# Tuning a minibinder against an ABM domain-containing protein

The target is an ABM domain-containing protein from Actinomycetes. Its site combines a helical face, neighbouring loops and the adjoining strands.

Target sequence: MTDNNLDDELCVWTYWVRLDREDEFRRLLAQHWPTLRRLGFVLDEEPMVLRSVEDPPVYVEIFTWASEGMRPAHNHPDVIPIWEGLKALVEVRDEGRSVPGMSFPFYRRIQLQEN

Starting binder, 94 residues: SELTEPAQRLAEVLKDARDGEYESTDEAYDQLEAVVRDLSVAQIASALREVAEVYPDIESIAEAYRSVAALIGKDNGKETEFLLYDLVYDLMNQ

Modelled complex:
Amino acid sequence: MTDNNLDDELCVWTYWVRLDREDEFRRLLAQHWPTLRRLGFVLDEEPMVLRSVEDPPVYVEIFTWASEGMRPAHNHPDVIPIWEGLKALVEVRDEGRSVPGMSFPFYRRIQLQEN
Amino acid sequence: SELTEPAQRLAEVLKDARDGEYESTDEAYDQLEAVVRDLSVAQIASALREVAEVYPDIESIAEAYRSVAALIGKDNGKETEFLLYDLVYDLMNQ
């Protein structure tokens, strides 16, 4: 058992992206996971990155924090500018969010069994 | 007026963070975590609302209240942890 809370550290980052800023958002998002990985804050598991089929755009980034990676990411000088930049490219929509234009819910992986 | 015990303890940590009493964000957050570890998201939001009333000029506390309140019934505590760590960081760094 090498990663005891792997299933508890999977998170789904959702971004309600400003329509005219998608190119800038994509360039900055492309830096996000690789930076976290280089710093050892996330597991070596490629993120899933999705865009809504329809406009206005919604982006989803799915990845798993390394054990104890989330807290030091908040203080890291390479991470802070990326997060501030992403926050500048999103917008509030009519749905409740933990931060304006973004959410970061956590999920647990489960194994579905066939009879 | 008089704060509930969780709100009183939370106010002390947040004031100390703002006043520069902690050497690092991790140190301050460890103290905050000790206050909230046995509270539900709803209880954390209620404590934050009380503290925001004591410190109405500190917008980041009121913002944290609104964010955590939006998570009631939706979060297992991890997203709330992210938001509370961010609150401590903001207080320590203006």
């Amino acid at each position: 058992m090498t990663d005891n809370n792997l299933d508890d550290e999977l998170c789904v980052w959702t971004y309600w992206v400003r329509l005219d800023r998608e190119d800038e958002f994509r360039r900055l998002l492309a830096q996000h996971w690789p930076t976290l990985r280089r710093l050892g804050f996330v597991l070596d598991e490629e993120p899933m990155v999705l865009r809504s089929v329809e406009d206005p755009p919604v982006y989803v980034e799915i990845f798993t924090w390394a054990s104890e990676g989330m807290r030091p990411a908040h203080n890291h000088p390479d991470v802070i500018p990326i997060w501030e930049g992403l926050k500048a490219l999103v917008e509030v929509r009519d749905e409740g969010r933990s931060v304006p234009g973004m959410s970061f819910p956590f999920y647990r992986r489960i194994q579905l069994q066939e009879n | 007026s008089e704060l509930t015990e969780p709100a009183q303890r939370l106010a002390e940590v947040l004031k100390d963070a703002r006043d520069g009493e902690y050497e690092s964000t991790d140190e301050a957050y460890d103290q905050l975590e000790a206050v909230v570890r046995d509270l539900s998201v709803a209880q954390i939001a209620s404590a934050l609302r009380e503290v925001a009333e004591v410190y109405p000029d500190i917008e980041s506390i009121a913002e944290a209240y609104r964010s955590v309140a939006a998570l009631i019934g939706k979060d297992n505590g991890k997203e709330t942890e992210f938001l509370l760590y961010d609150l401590v960081y903001d207080l320590m760094n203006q």

Nothing here is measured; every structure and outcome is a prediction. Each round mutates the best binder so far, called the reference, and is compared with it. Mutated residues are always the binder's.

## The helix 2 edge

If we put asparagine in place of Asp26, do we lose predicted affinity? No, we gain a great deal, and this becomes the reference. On helix 2, Asp26 only grazes target Arg71, whereas Asn26 makes a backbone hydrogen bond with it. Binder Glu33 also gains a salt bridge to that arginine, so removing one charge may let the helix settle better.

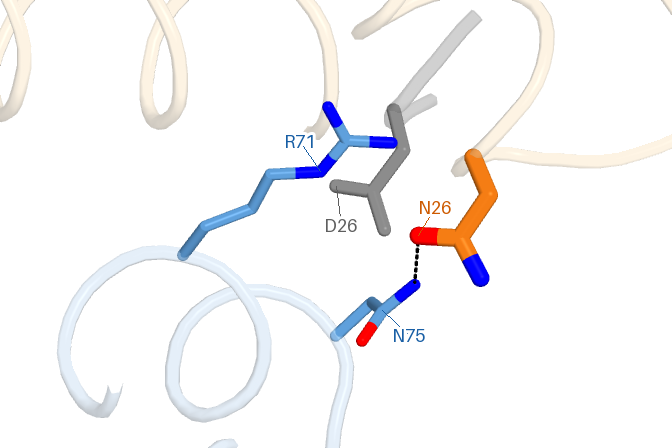
Asparagine in place of Asp26 near target Arg71 and Asn75, with the old side chain gray, the new orange and target residues blue. Each close-up shows one of several predicted models, with close polar atoms joined by dashes; the text goes by what most predictions agree on, which may be fewer bonds.

## Helix 5 and its neighbours

With glutamine in place of Leu83, would you expect a stronger or weaker binder? Much weaker. The helix 5 leucine rests against target Ser98, while the polar glutamine only brushes Ser98, Val99 and Phe104. Nonpolar packing may matter here.

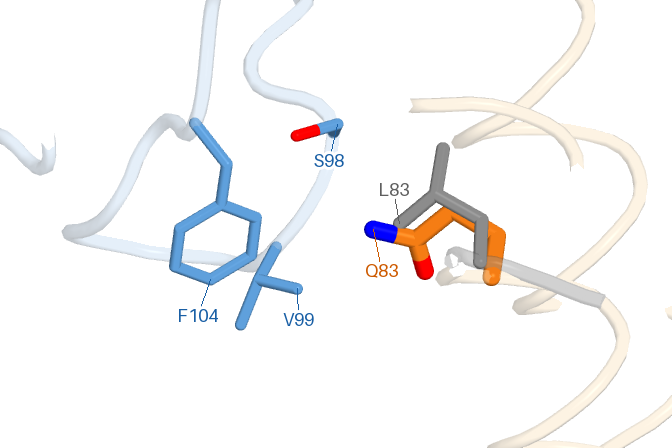
Glutamine in place of Leu83, with target Ser98, Val99 and Phe104.

What happens to predicted affinity with valine in place of Glu33 and histidine in place of Leu83? It falls sharply. Histidine hydrogen-bonds to target Ser98 and packs more widely than leucine, but valine gives up the salt bridge to target Arg71. Added contacts do not guarantee a better design.

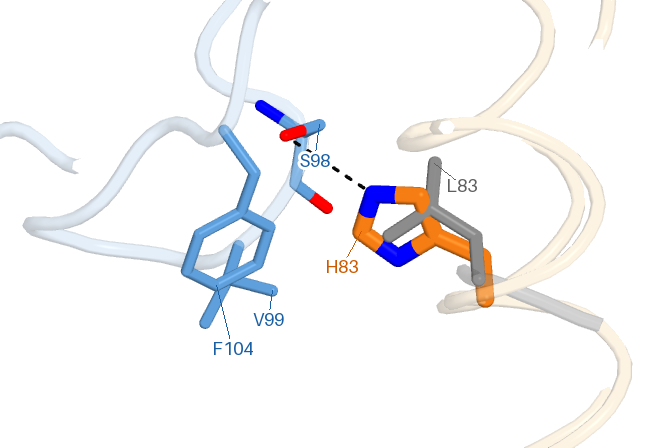
Histidine in place of Leu83, with target Ser98, Val99 and Phe104.

Serine in place of Asp30, tryptophan of Glu81, tyrosine of Phe82 and glutamate of Asp86: keep or toss? Toss; predicted binding is far worse, with no reliable placement on the target. The original aspartates pair with target Arg71 and Lys87, Glu81 touches target Met70, and Phe82 fills a largely aromatic pocket. No single mutation can be blamed.

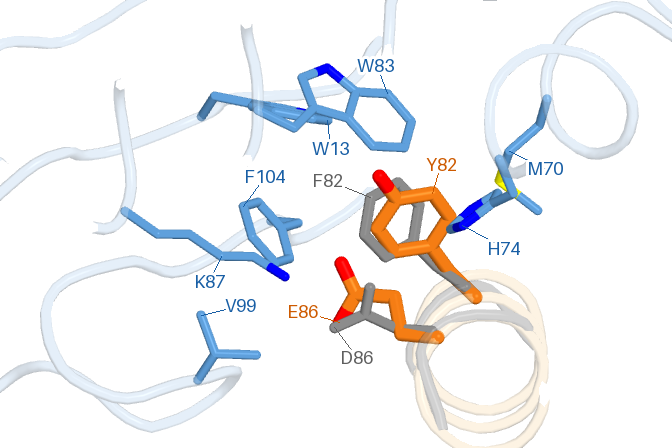
Tyrosine in place of Phe82 and glutamate of Asp86, laid onto the earlier pose near target Trp13, Trp83 and Lys87.

If we put arginine in place of Glu79 and lysine in place of Phe82, do we lose predicted affinity? Yes, heavily, and the binding mode becomes uncertain. Glu79 hydrogen-bonds to target Ser98, while Phe82 nestles among target Trp13, Met70, His74, Trp83 and Phe104. Burying a charge in that pocket is probably costly.

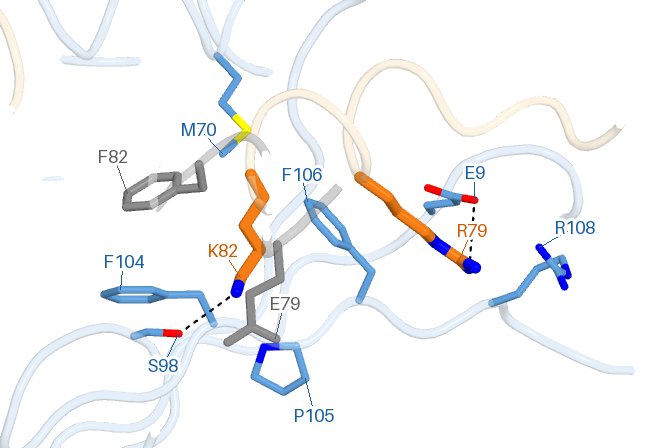
Lysine in place of Phe82 and arginine of Glu79, with target Met70, Ser98 and Phe104.

With glutamate in place of Tyr29, asparagine of Ser67, leucine of Lys78 and isoleucine of Glu79, is the modelled binder stronger or weaker? Far weaker, with no convincing docked arrangement. These changes remove a ring lying against target Arg71, a lysine beside target Glu9 and both hydrogen-bond partners of target Ser98, so the cause is unresolved.

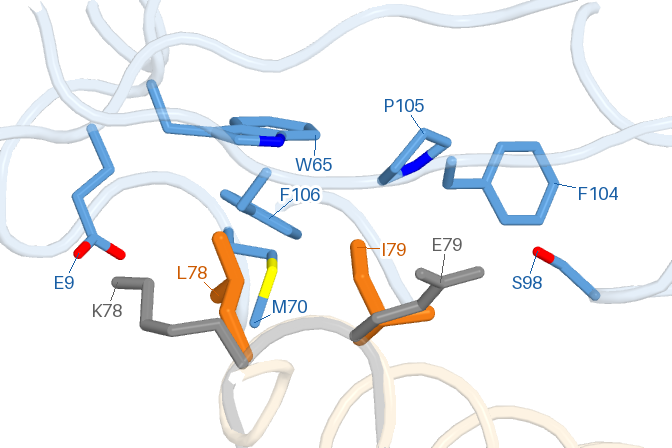
Leucine in place of Lys78 and isoleucine of Glu79, laid onto the earlier pose near target Glu9, Ser98 and Phe106.

What does arginine in place of Asn76 do to predicted affinity? It drops steeply. This loop asparagine just reaches target Glu9 and Arg108, and arginine finds no lasting partner. Binder Asn26 and Tyr29 also lose contacts, hinting that the whole binder shifts.

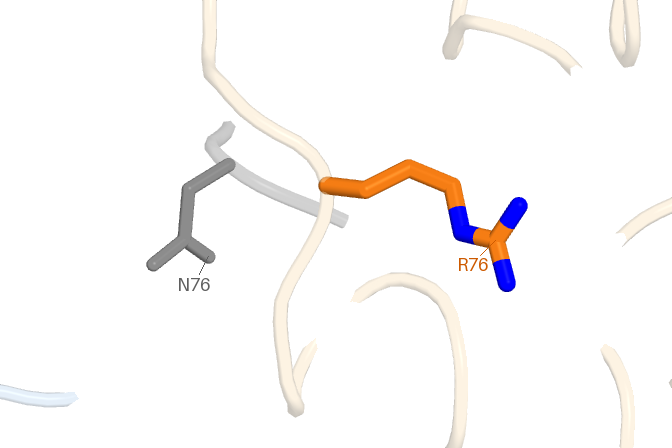
Arginine in place of Asn76, with the old binder laid onto the new pose and no target residue close enough to draw.

Alanine in place of Lys74, valine of Glu81, valine of Phe82 and methionine of Leu83: keep or toss? Toss; modelled binding worsens greatly. Binder position 74 stays clear of the target, methionine still meets target Ser98, and Val81 loses target Met70. Val82 no longer reaches target Trp13 or Trp83, plausibly leaving the pocket underfilled.

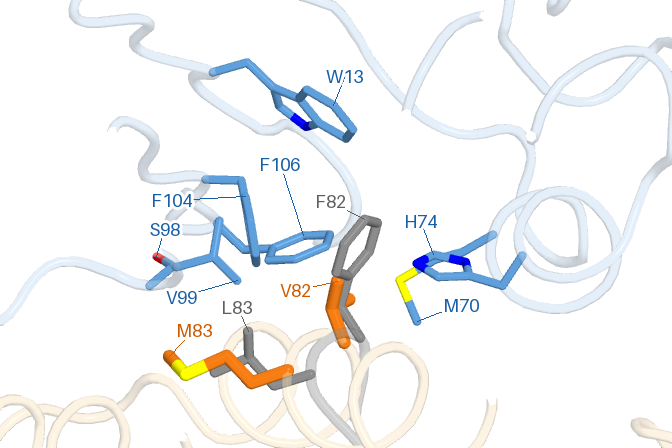
Valine in place of Phe82 and methionine of Leu83, with target Trp13, Ser98 and Phe104.

If we put asparagine in place of Tyr85, do we lose predicted affinity? Yes, it falls. The helix 5 tyrosine spans target Met70, Arg71 and His74, but asparagine reaches only His74. A broad ring appears to cover this helical face better.

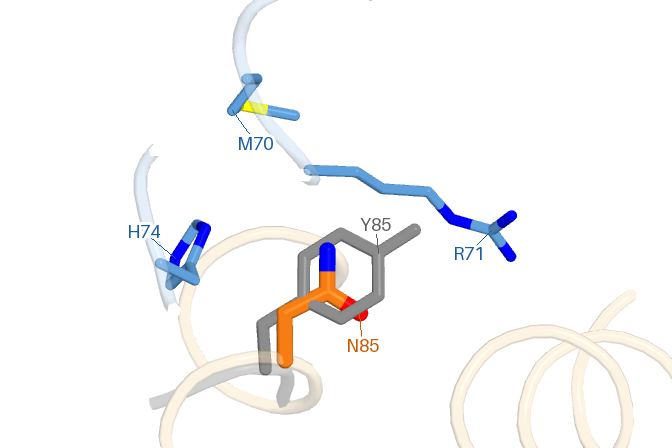
Asparagine in place of Tyr85, with target Met70, Arg71 and His74.

## The helical face and the target's loops

With phenylalanine in place of Tyr29 and valine in place of Ala70, would you expect stronger or weaker binding? Stronger, and both mutations enter the reference. Phenylalanine still lies against target Arg71 and His74, though it loses Asn75. On helix 4, valine reaches target Gly96, which alanine does not, and binder Phe82 picks up target Trp65. Either mutation could be responsible.

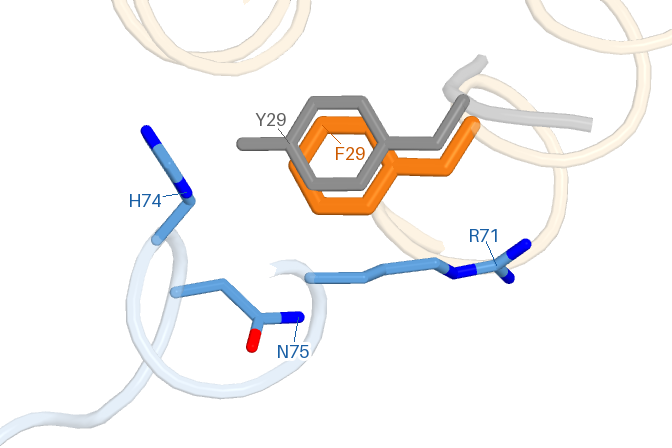
Phenylalanine in place of Tyr29, with target Arg71, His74 and Asn75.

What happens to predicted affinity with arginine in place of Gln8, glutamine of Ala62, glycine of Ser67 and arginine of Lys78? It rises, and all four are carried forward. Binder positions 8 and 62 make no lasting target contact, and glycine loses the hydrogen bond to target Ser98. Arg78 keeps the salt bridge to target Glu9 and adds target Leu6. The source of the gain is unclear.

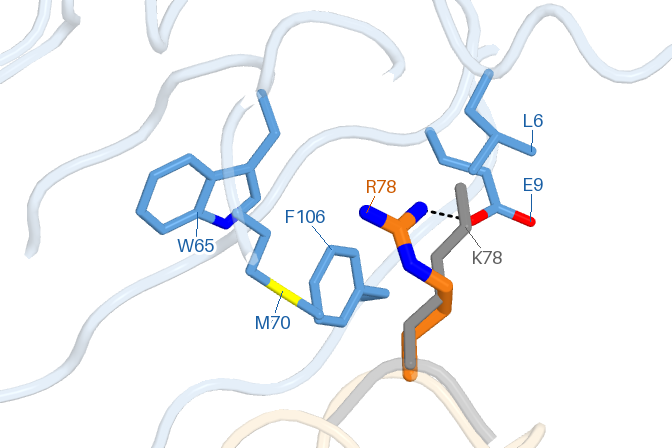
Arginine in place of Lys78, with target Leu6, Glu9 and Phe106.

Asparagine in place of Glu79 and methionine in place of Glu81: keep or toss? Toss; predicted binding worsens. Asparagine retains the hydrogen bond to the backbone of target Phe104 but loses the one to Ser98, perhaps because it is shorter. Methionine only skims target Met70, where glutamate packs.

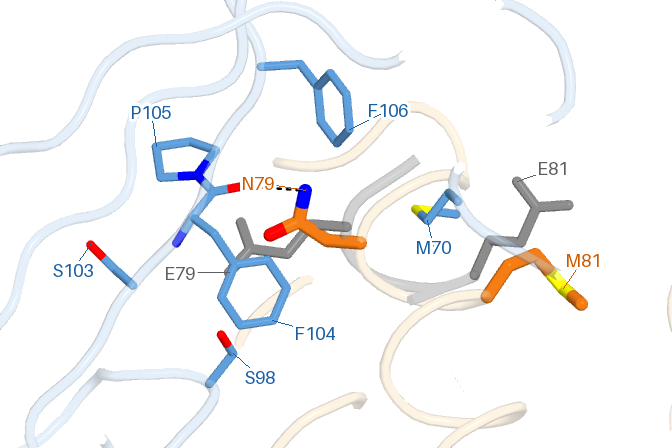
Asparagine in place of Glu79 and methionine of Glu81, with target Met70, Ser98 and Phe104.

If we put tyrosine in place of Asn26, asparagine of Gly67, tyrosine of Val70 and phenylalanine of Tyr85, do we lose predicted affinity? Yes, a lot. Tyr26 adds target Pro72, Asn67 hydrogen-bonds to target Ser98, Tyr70 loses target Gly96, and Phe85 keeps its predecessor's contacts. These changes do not readily explain so large a drop.

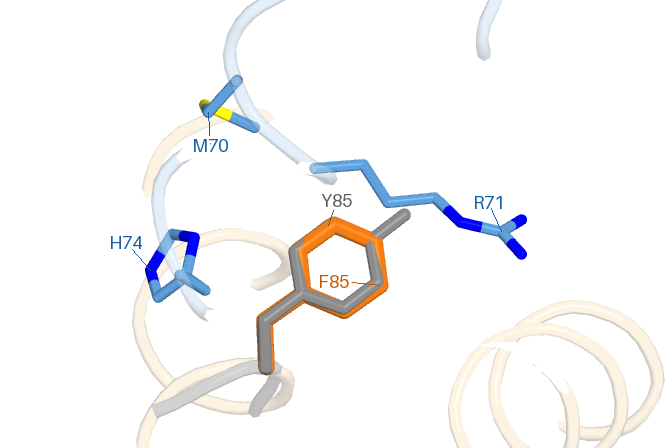
Phenylalanine in place of Tyr85, with target Met70, Arg71 and His74.

## Around target Arg71, Glu9 and the pocket

With aspartate in place of Asn26, would you expect a stronger or weaker binder? Much weaker, echoing the first round. Aspartate keeps the backbone hydrogen bond and even adds a salt bridge to target Arg71, but binder Glu33, Asn76 and Glu79 each lose a contact. Another acid near Asp30 and Glu33 may crowd the arginine with negative charge.

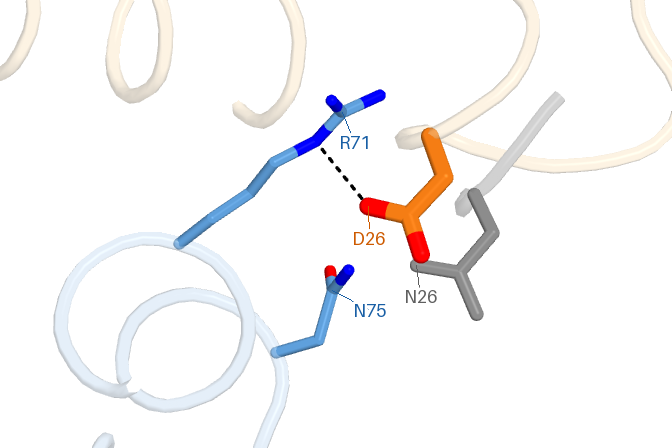
Aspartate in place of Asn26, with target Arg71 and Asn75.

What becomes of predicted affinity with lysine in place of Phe29, asparagine of Arg78, lysine of Glu79 and phenylalanine of Tyr85? It plunges, and no trustworthy complex emerges. Lysine replaces a ring beside the positive target Arg71, asparagine cannot form a salt bridge with target Glu9, and binder position 79 reverses charge. Any of these could contribute.

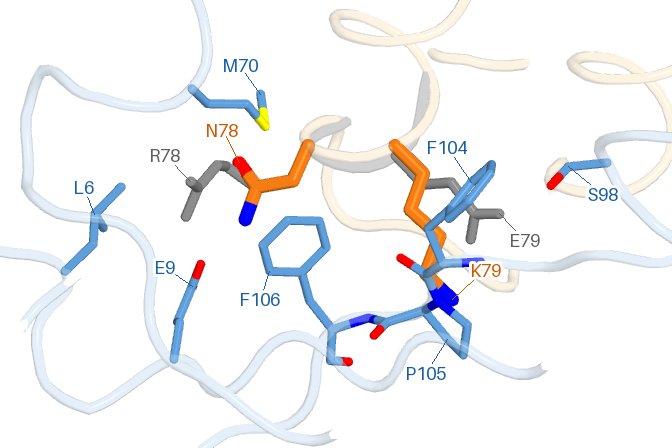
Lysine in place of Glu79 and asparagine of Arg78, laid onto the earlier pose near target Glu9, Ser98 and Phe104.

Methionine in place of Glu33 and phenylalanine in place of Tyr89: keep or toss? Toss; computed binding is far worse. Phenylalanine still packs against target Asn75 and Ile80, but methionine leaves target Arg71. The lost salt bridge is the likelier cause, though neither mutation is tested alone.

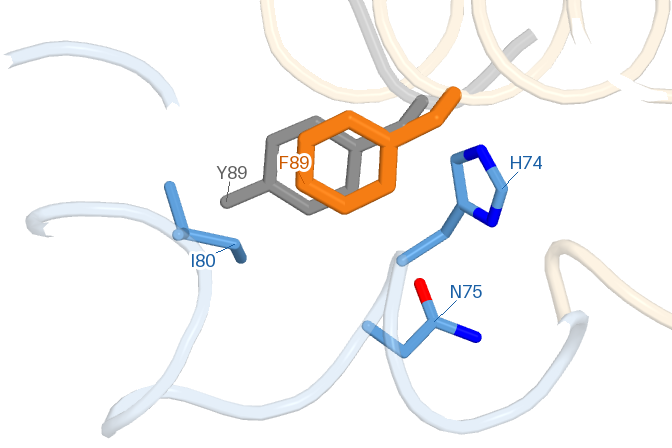
Phenylalanine in place of Tyr89, with target His74, Asn75 and Ile80.

If we put threonine in place of Glu33 and leucine in place of Phe82, do we lose predicted affinity? Yes, severely. Threonine gives up target Arg71, and leucine, although hydrophobic, misses target Trp13, Trp65 and Trp83. Both losses probably matter.

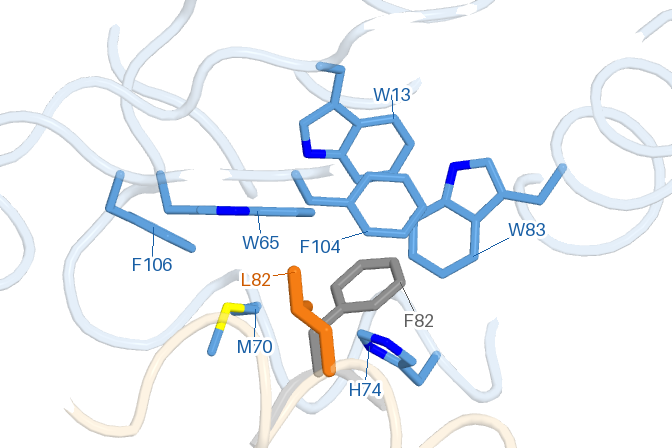
Leucine in place of Phe82, with target Trp13, Trp65 and Trp83.

With lysine in place of Arg78, is the modelled binder stronger or weaker? Neither; it is comparable, and the reference keeps arginine. Both pair with target Glu9 and touch target Phe106. The contact with target Leu6 seems dispensable, suggesting that the earlier gain accompanying Arg78 comes from the mutations introduced with it.

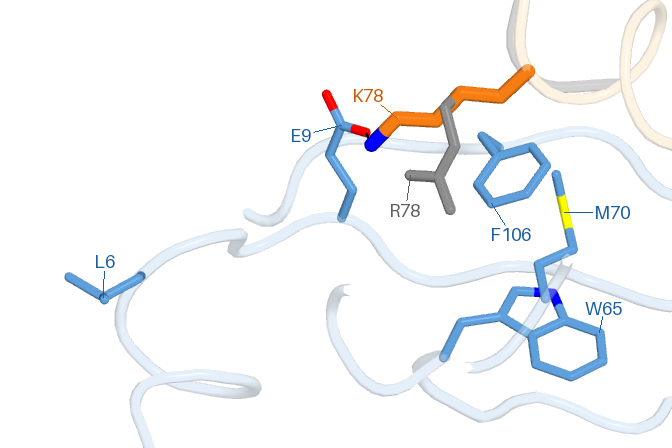
Lysine in place of Arg78, with target Leu6, Glu9 and Phe106.

What happens to predicted affinity with valine in place of Asp30 and tyrosine in place of Phe82? It falls. Valine forfeits a salt bridge to target Arg71. Tyrosine stays in the pocket but loses target Trp65, Met70 and the backbone hydrogen bond with His74, so its hydroxyl may fit poorly.

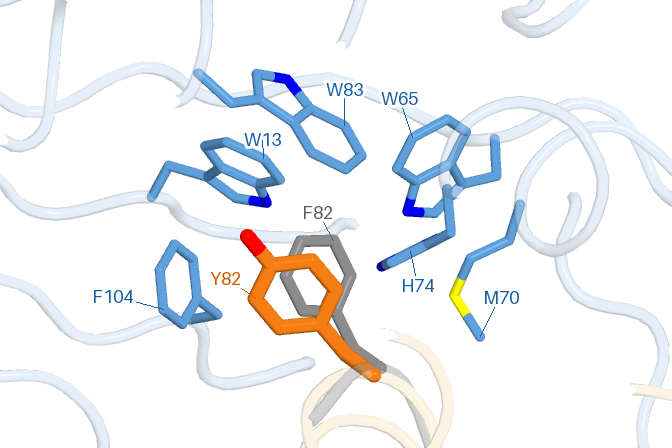
Tyrosine in place of Phe82, with target Trp13, Trp65, Met70 and Trp83.

## What this target wants

The best design comes from round eleven and carries Arg8, Asn26, Phe29, Gln62, Gly67, Val70 and Arg78. It is predicted to bind far better than the start, with a confidently modelled interface.

Final binder: SELTEPARRLAEVLKDARDGEYESTNEAFDQLEAVVRDLSVAQIASALREVAEVYPDIESIQEAYRGVAVLIGKDNGRETEFLLYDLVYDLMNQ

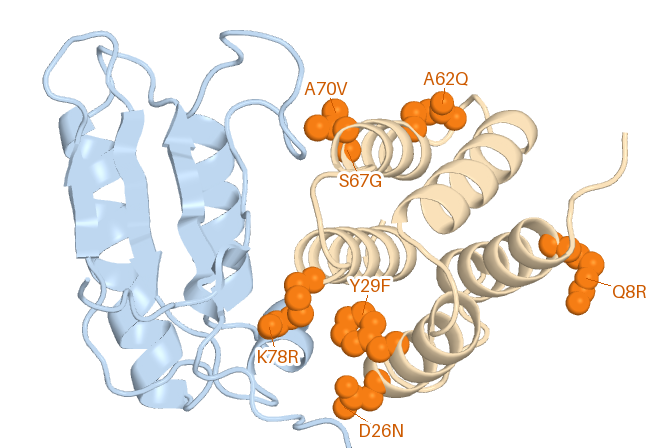
The final complex, target pale blue and binder pale orange, with side chains that differ from the start as orange spheres.

The predictions favor binder Phe82 in the tryptophan-lined pocket and aromatic rings at binder positions 29 and 85 against target Arg71 and His74. They favor acids at 30 and 33 to pair with that arginine, but neutral asparagine at 26. Binder position 78 suits either lysine or arginine opposite target Glu9, while Glu79 hydrogen-bonds to the loop bearing target Ser98 and Phe104. Binder Asn76 and Leu83 are best retained, and Val70 fits beside target Gly96.

The predictions argue against aspartate at binder position 26, arginine at 76, glutamine at 83 and asparagine at 85. Designs that remove the acids at 30 or 33, or replace Glu79 or Phe82, also fare worse, although that evidence comes only from combined mutations.